The target is a PASTA domain-containing protein from Clostridia, possibly just one domain of it: MSEVLPYLEAQKDNVKEEDEKKDVEVPNIEGLTIEEAKKKLKKINLDLEIENEKDIVNTDIITRQIPKSGIKVKEGTKIMANV

The starting binder is an antibody Fv: VH: QVQLVQSGAEVKKPGASVKVSCKASGYEQTSYRMSWVRQAPGQGLEWMGVIRRRGSTYYAQKLQGRVTMTTDTSTSTAYMELRSLRSDDTAVYYCARTWFGLFFVWGQGTTVTVSS VL: DIQMTQSPSSLSASVGDRVTITCRASEDISNLLSWYQQKPGKAPKLLIYAGYILDTGVPSRFSGSGSGTDFTLTISSLQPEDFATYYCQQYYSGVTFGQGTKLEIK

This is the structural model for those sequences.
Amino acid sequence: MSEVLPYLEAQKDNVKEEDEKKDVEVPNIEGLTIEEAKKKLKKINLDLEIENEKDIVNTDIITRQIPKSGIKVKEGTKIMANV
Amino acid sequence: QVQLVQSGAEVKKPGASVKVSCKASGYEQTSYRMSWVRQAPGQGLEWMGVIRRRGSTYYAQKLQGRVTMTTDTSTSTAYMELRSLRSDDTAVYYCARTWFGLFFVWGQGTTVTVSS
Amino acid sequence: DIQMTQSPSSLSASVGDRVTITCRASEDISNLLSWYQQKPGKAPKLLIYAGYILDTGVPSRFSGSGSGTDFTLTISSLQPEDFATYYCQQYYSGVTFGQGTKLEIK
């Protein structure tokens, strides 16, 4: 519970309004650094959420994402990833 | 195409212990987290706890002190041991691969019956 | 602890019906809610996460909506294979399952 709460609290910043959001296609971010993925997702109004396993840094490489690339989601959606 | 295969059904007496195994098989990337959930007959799902890749654990408060979750990365197998069994521990026990608290892949379940 | 309350506890419906199941959280969980389907004798299966995103392979007749405290699972045209028990689950703070909704097909 306590080890999970910090990254769950980062998920609390979802402020989107459902009816005003466009659908966007989830890009492939596997193989990118966290920094690269954040930039790529920000350009299309998506956010990145990293599962906190240990100390992470912006140069860590994303190994898995959800949703998978190609899925359409609403703007403001957080793409969940592991490093 | 991940599959989780659990050990077979168990019948135990009150006061005994049970250890259920959960082996990841098929084509799979190794999970960093394995959660355990149980379901008493005719009842809903009850979260028991989670174990992370490096062995840290977090258990439901109701079970604290009676449960131990471990992993053996060399065999891709997770274990859940429940001690001091009571009749109300009768349930189907599931392992599940979890990611961000989501239960994406479930084992087939292991029935544990505790009867006096 | 965040409590999850489903409604109804059970219902019967006919093939082709539109079915709605609701889930209420005891506090604001944003959109961090998932839905699972469980058929008798089987493990649960993830249907929906983030309130509305269908997991891979889930038929499009399933949909989810809601945010905050009130969430809905809808089956737009019930099929015989949809007989099951449905659970909501929050992942905002820890893990809590709803008590389940049993869907029986007439």
């Amino acid at each position: 519970m306590s080890e999970v709460l910090p990254y769950l609290e980062a998920q609390k910043d979802n402020v989107k309004e459902e009816d005003e959001k466009k659908d966007v296609e989830v890009p492939n971010i596997e193989g990118l650094t966290i920094e690269e993925a954040k930039k790529k997702l920000k350009k299309i109004n998506l956010d990145l959420e990293i599962e906190n396993e240990k100390d992470i840094v912006n140069t860590d490489i994303i190994t898995r994402q959800i949703p998978k690339s190609g899925i359409k989601v609403k703007e403001g959606t957080k793409i969940m990833a592991n490093v | 195409q991940v599959q989780l295969v659990q050990s077979g059904a168990e019948v135990k007496k009150p006061g005994a212990s049970v250890k259920v195994s959960c082996k990841a098989s098929g084509y799979e990337q190794t999970s960093y987290r394995m959660s355990w959930v149980r379901q008493a007959p005719g009842q809903g799902l009850e979260w028991m706890g989670v174990i992370r890749r490096r062995g840290s654990t977090y258990y439901a408060q109701k079970l604290q002190g009676r449960v131990t979750m471990t992993t053996d990365t060399s065999t891709s197998t997770a274990y859940m041991e429940l001690r001091s069994l009571r009749s109300d521990d009768t349930a189907v026990y599931y392992c599940a691969r979890t990611w961000f608290g989501l239960f994406f892949v479930w084992g087939q379940g292991t029935t544990v019956t505790v009867s006096s | 602890d965040i409590q999850m309350t489903q409604s109804p506890s059970s219902l019967s419906a006919s093939v082709g019906d539109r079915v709605t199941i609701t889930c209420r959280a005891s506090e604001d969980i944003s959109n961090l809610l998932s839905w699972y389907q469980q058929k008798p004798g089987k493990a649960p299966k993830l249907l929906i996460y983030a309130g509305y995103i269908l997991d891979t392979g889930v038929p499009s007749r399933f949909s989810g909506s809601g945010s905050g405290t009130d969430f809905t699972l809808t089956i737009s045209s019930l099929q015989p294979e949809d007989f099951a028990t449905y659970y909501c689950q929050q992942y905002y703070s820890g893990v809590t399952f709803g008590q389940g909704t049993k869907l029986e097909i007439k």

Numbering is sequential along each chain. Binder residues carry VH or VL, and the rest are the target's. All structures and binding effects here come from computation rather than laboratory tests.

The site spans strands and loops, mixing acidic E49, E51 and E53, basic R64, and nonpolar I66, P67 and M80. Initially, VH W99 and VH F100 rest on the strands, VH R33 pairs with E51, and VL Y49 covers the nonpolar patch.

## Mutant 1

Which binds more strongly, VH R33->Y + VH F104->L + VL Y92->F or the parent sequence, our best so far?

Result: The parent is predicted to be stronger.

VH R33's salt bridge to E51 is removed and VH F104, which touches I66, shrinks; VL Y92 has no stable contact. The mutant cannot be placed reliably, leaving the cause unclear.

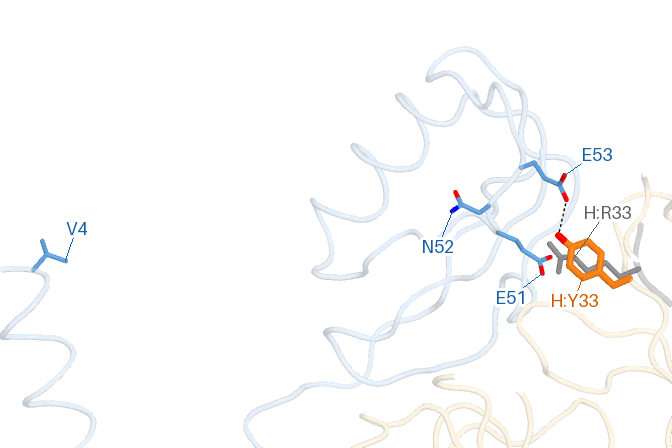
VH R33->Y near E51, N52 and E53, with the old side chain gray, the new orange and target residues blue. Dashes in these pictures mark polar contacts in a single prediction; only those that persist from model to model count as bonds in the text.

## Mutant 2

Does VH R33->Y alone reduce affinity?

Result: No, predicted affinity is about unchanged.

Tyrosine still leans on E51, perhaps offsetting the lost salt bridge and hydrogen bond to N52's backbone. The parent stays.

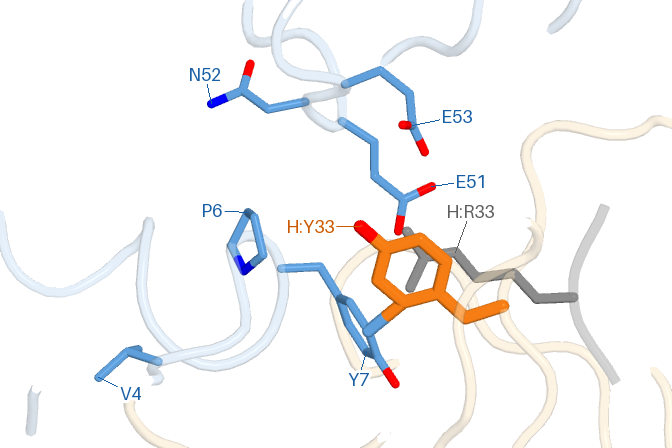
VH R33->Y with Y7, E51, N52 and E53.

## Mutant 3

Is VL S93->G an improvement on the parent sequence?

Result: No, they are predicted to be roughly equal.

The serine has no lasting target contact to lose, though the mutant's placement is uncertain. Serine stays.

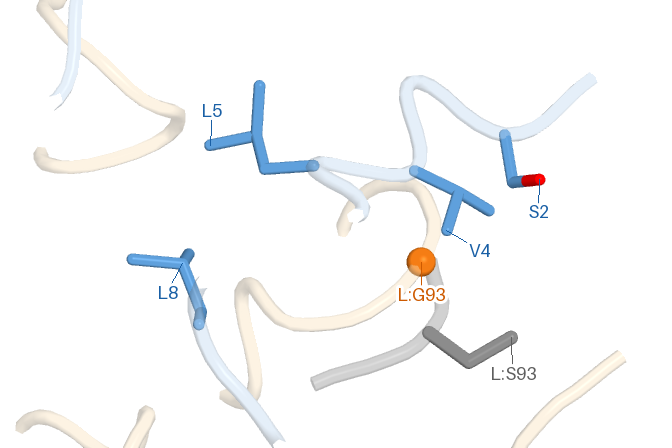
VL S93->G with S2, V4, L5 and L8.

## Mutant 4

Is VH Q29->I + VL L32->K + VL Y91->R worth making?

Result: Probably, yes. A large gain in binding is predicted.

None of the old residues holds the target steadily. Now VL K32 and VL R91 form salt bridges with E49, while VH I29 remains unengaged. The binder shifts: VH R33 also pairs with E53, VH S31's backbone bonds to R64, VH Y32 moves from N82 to R64, and VH W99 loses its hydrogen bond to E51.

Matching E49's negative charge is a plausible explanation, but no mutation is tested alone. All three enter the parent sequence.

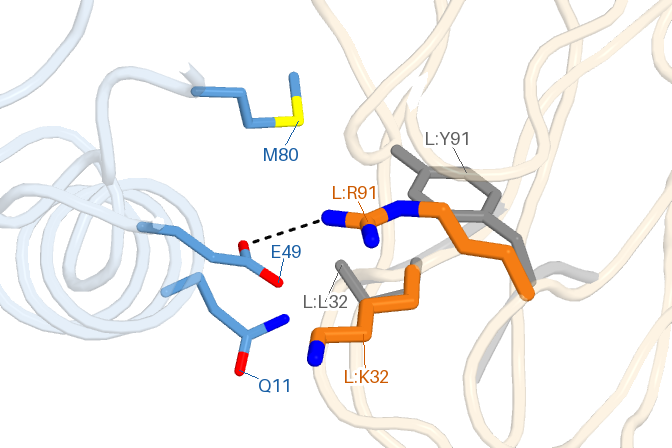
VL Y91->R + VL L32->K with Q11, E49 and M80.

## Mutant 5

Which binds more strongly, VH R33->Y + VH R52->K + VH W99->Q or the parent?

Result: Neither; they look equivalent in the prediction.

In a shifted pose, VH Y33 trades salt bridges for hydrogen bonds to N52 and E53 and added packing against Y7 and E53. VH Q99 keeps only tryptophan's I66 contact, and VH position 52 remains peripheral. Gains and losses may cancel. The parent stays.

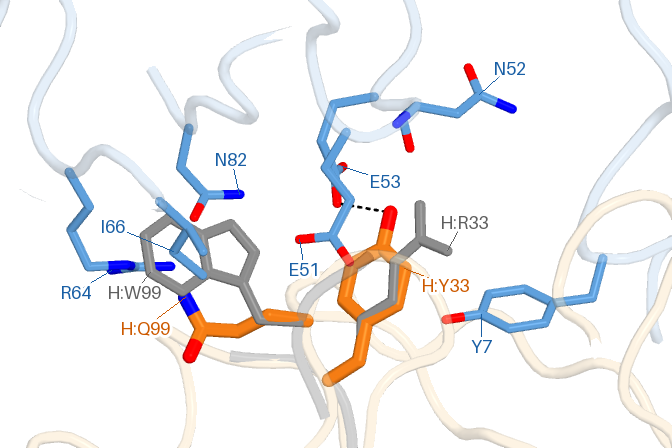
VH W99->Q + VH R33->Y near E51, E53 and I66, with the old binder laid onto the new pose.

## Mutant 6

Does VL D55->Q reduce affinity?

Result: No, computed affinity stays about level.

Neither side chain consistently reaches the target, which probably explains the tie. The mutation is dropped.

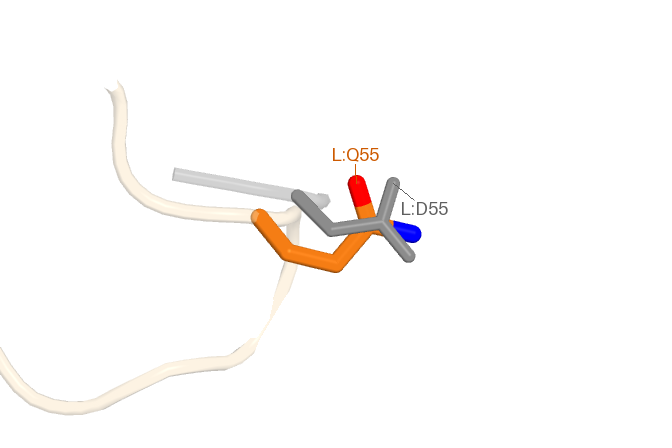
VL D55->Q, with no target residue close enough to draw.

## Mutant 7

Does VH S31->A + VH F100->Y + VH L102->I improve on the parent?

Result: No, it is predicted to be a large step backward.

VH A31 preserves the backbone bond to R64. VH Y100 keeps phenylalanine's packing and adds hydrogen bonds to the target backbone, while VH I102 meets M80 more fully. Elsewhere, VH R54 leaves E53 and VL Y49 leaves P67, but the contacts do not explain so large a drop.

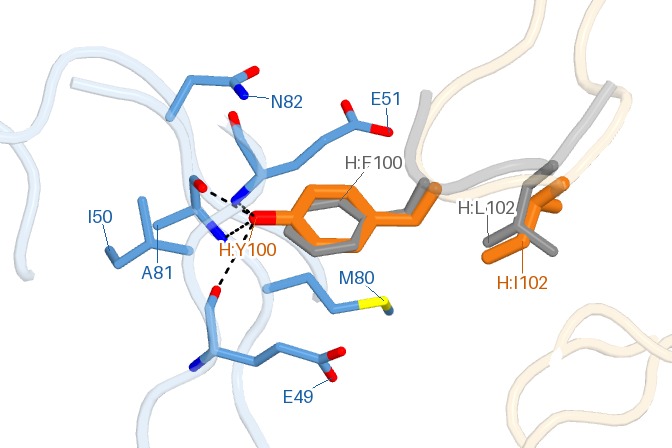
VH F100->Y + VH L102->I with E49, E51, M80 and A81.

## Mutant 8

Is VH F100->L + VH L102->F + VL I53->F worth making?

Result: Probably not; binding is predicted to fall sharply.

The mutations remove VH F100's well-packed ring and add bulk beside M80 and P67. That may spoil the fit, but no dependable pose shows how.

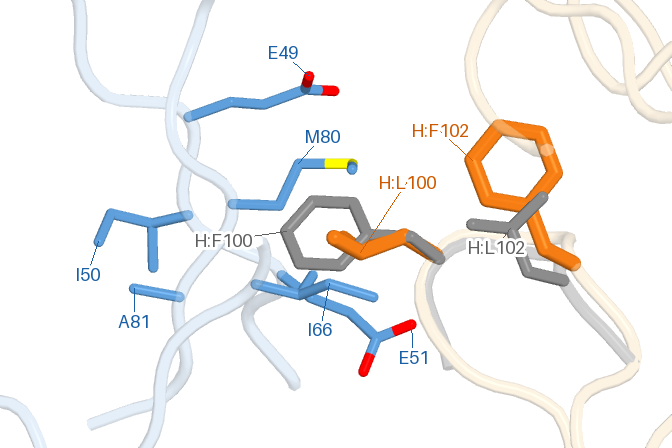
VH F100->L + VH L102->F laid onto the parent's pose, near E49, E51, I66 and M80.

## Mutant 9

Which binds more strongly, the current parent or its VH R33->Y mutant?

Result: The parent, according to the prediction.

Tyrosine keeps only the packing on E51, and the pose shifts. This swap is neutral in mutant 2, but arginine now pairs with E53 as well as E51, so there is probably more to lose. Mutant 5's compensating contacts are also absent.

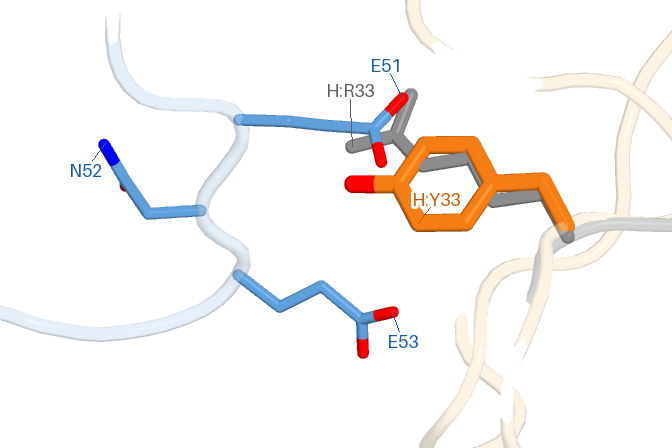
VH R33->Y with E51, N52 and E53.

## Mutant 10

Does VH F100->S reduce affinity?

Result: Yes, predicted affinity falls.

The backbone hydrogen bond to E51 survives, but the ring's packing across E49, I50, E51, M80 and A81 disappears. Serine seems too small to cover this surface, even with VH W99 picking up some contact.

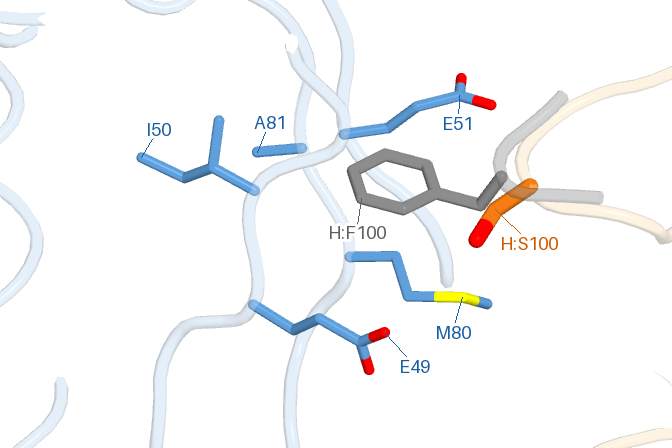
VH F100->S with E49, I50, E51, M80 and A81.

## Mutant 11

Is VH S31->R + VH Y32->R + VH R53->Y an improvement?

Result: No, a major setback is predicted.

VH R31 loses the backbone bond to R64, VH R32 touches N82 instead of R64, and VH Y53 gives up arginine's hold on E53. Added positive charge near R64 may contribute, though the effects cannot be separated.

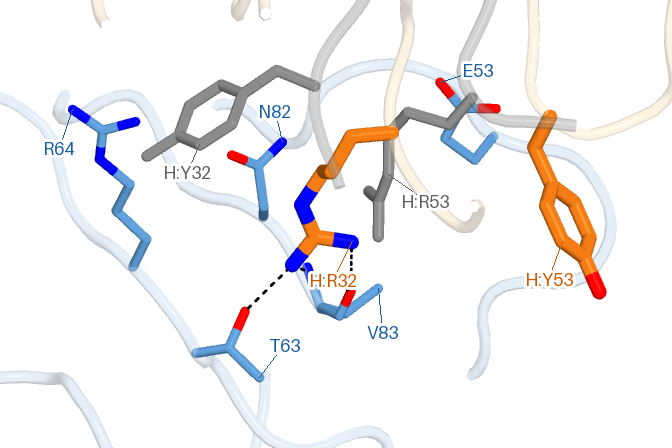
VH R53->Y + VH Y32->R with E53, R64 and N82.

## Mutant 12

Is VH Y32->F + VH R53->K + VL Y49->P worth making?

Result: Probably not; much weaker binding is expected.

In the parent, VH Y32 meets R64, VH R53 holds E53, and VL Y49 covers I66, P67 and M80. Proline could strip that cover and distort the framework, but with no reliable mutant pose, any of the mutations could be responsible.

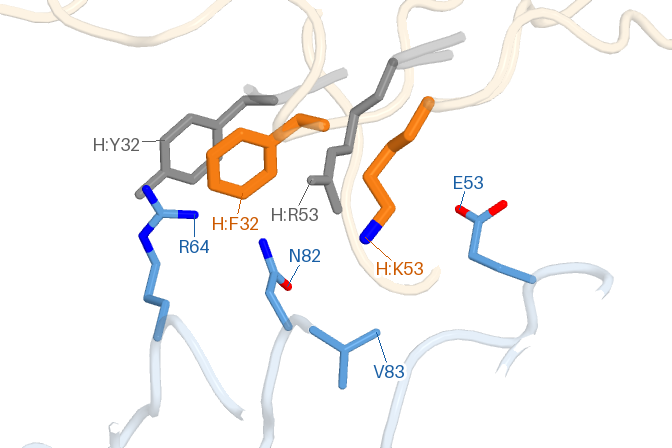
VH R53->K + VH Y32->F with E53, R64 and N82.

## Mutant 13

Which binds more strongly, VH W99->E or the parent?

Result: The mutant is predicted to be stronger.

Tryptophan lies against R64, Q65, I66 and N82. Glutamate covers less, but keeps the I66 contact and N82 hydrogen bond while forming a salt bridge with R64. Charge pairing probably outweighs the lost bulk; neutral glutamine in mutant 5 cannot make that bridge. This becomes the parent sequence.

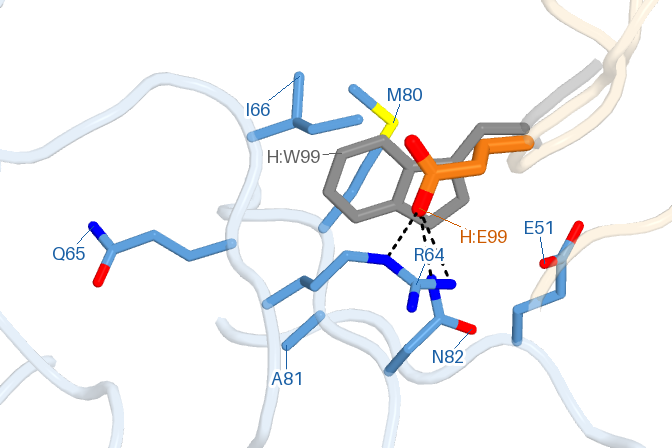
VH W99->E with R64, I66 and N82.

## Mutant 14

Does VH F100->L reduce affinity?

Result: Yes, modelled affinity drops.

Leucine still touches E49, E51 and M80 and retains the backbone bond, but misses I50, A81 and N82. Being hydrophobic appears insufficient without the ring's reach.

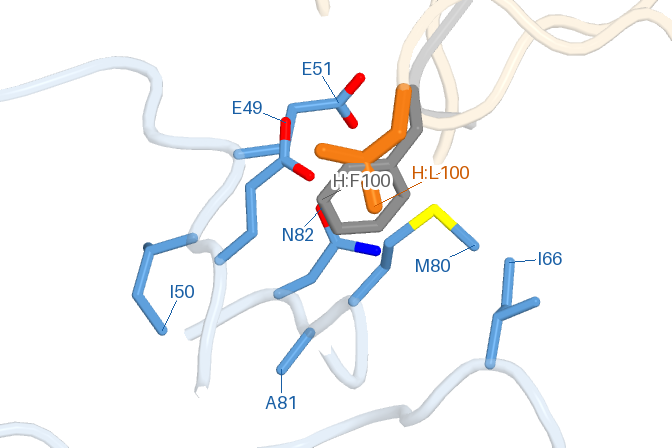
VH F100->L with E49, I50, E51, M80, A81 and N82.

## Mutant 15

Does VH G101->S improve on the parent?

Result: Yes, an improvement is predicted.

Glycine and serine both merely graze E51, and VH F100 loses its N82 contact, so the contacts do not explain the gain. Serine might steady the loop. The mutation is kept.

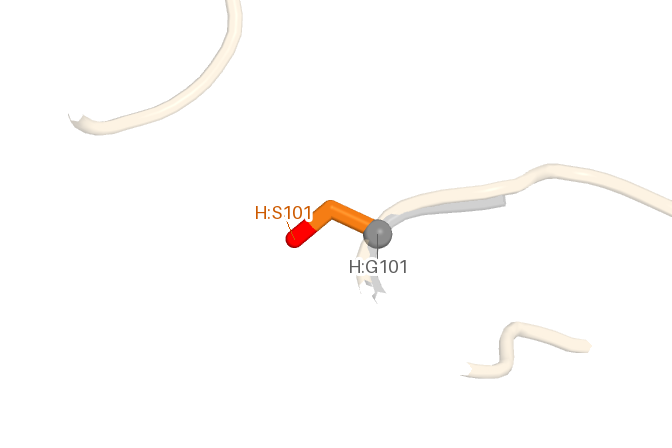
VH G101->S, with no target residue close enough to draw.

## What the predictions favor

The best design is mutant 15: VH: QVQLVQSGAEVKKPGASVKVSCKASGYEITSYRMSWVRQAPGQGLEWMGVIRRRGSTYYAQKLQGRVTMTTDTSTSTAYMELRSLRSDDTAVYYCARTEFSLFFVWGQGTTVTVSS VL: DIQMTQSPSSLSASVGDRVTITCRASEDISNKLSWYQQKPGKAPKLLIYAGYILDTGVPSRFSGSGSGTDFTLTISSLQPEDFATYYCQQRYSGVTFGQGTKLEIK

It carries VH Q29->I + VH W99->E + VH G101->S + VL L32->K + VL Y91->R. Its interface is confidently modelled, and it is predicted to bind far better than the start.

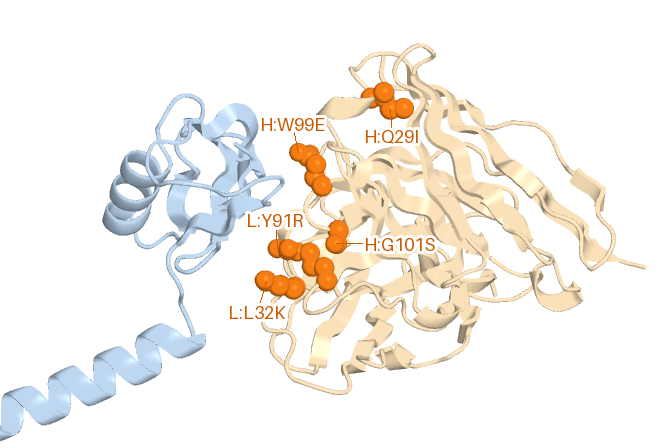
The final complex, with the target pale blue, the binder pale orange and the mutated side chains as orange spheres.

The predictions favor complementary charges around an aromatic center. Phenylalanine at VH 100 spans the strands, glutamate at VH 99 pairs with R64, and arginine at VH 33 engages E51 and E53. Single mutations support each choice, as well as serine over glycine at VH 101.

Positive side chains at VL 32 and VL 91 appear to suit E49, as VH R53 suits E53, though that evidence comes from combined mutations. VH Y32 against R64, VL Y49 and VH F104 over I66, and VL Y52 beside K74 add aromatic contacts whose individual value is untested.

The predictions discourage shrinking VH F100 or trading VH R33 for tyrosine once it reaches E53. More tentatively, they argue against tyrosine at VH 100, extra arginines near R64, and proline at VL 49.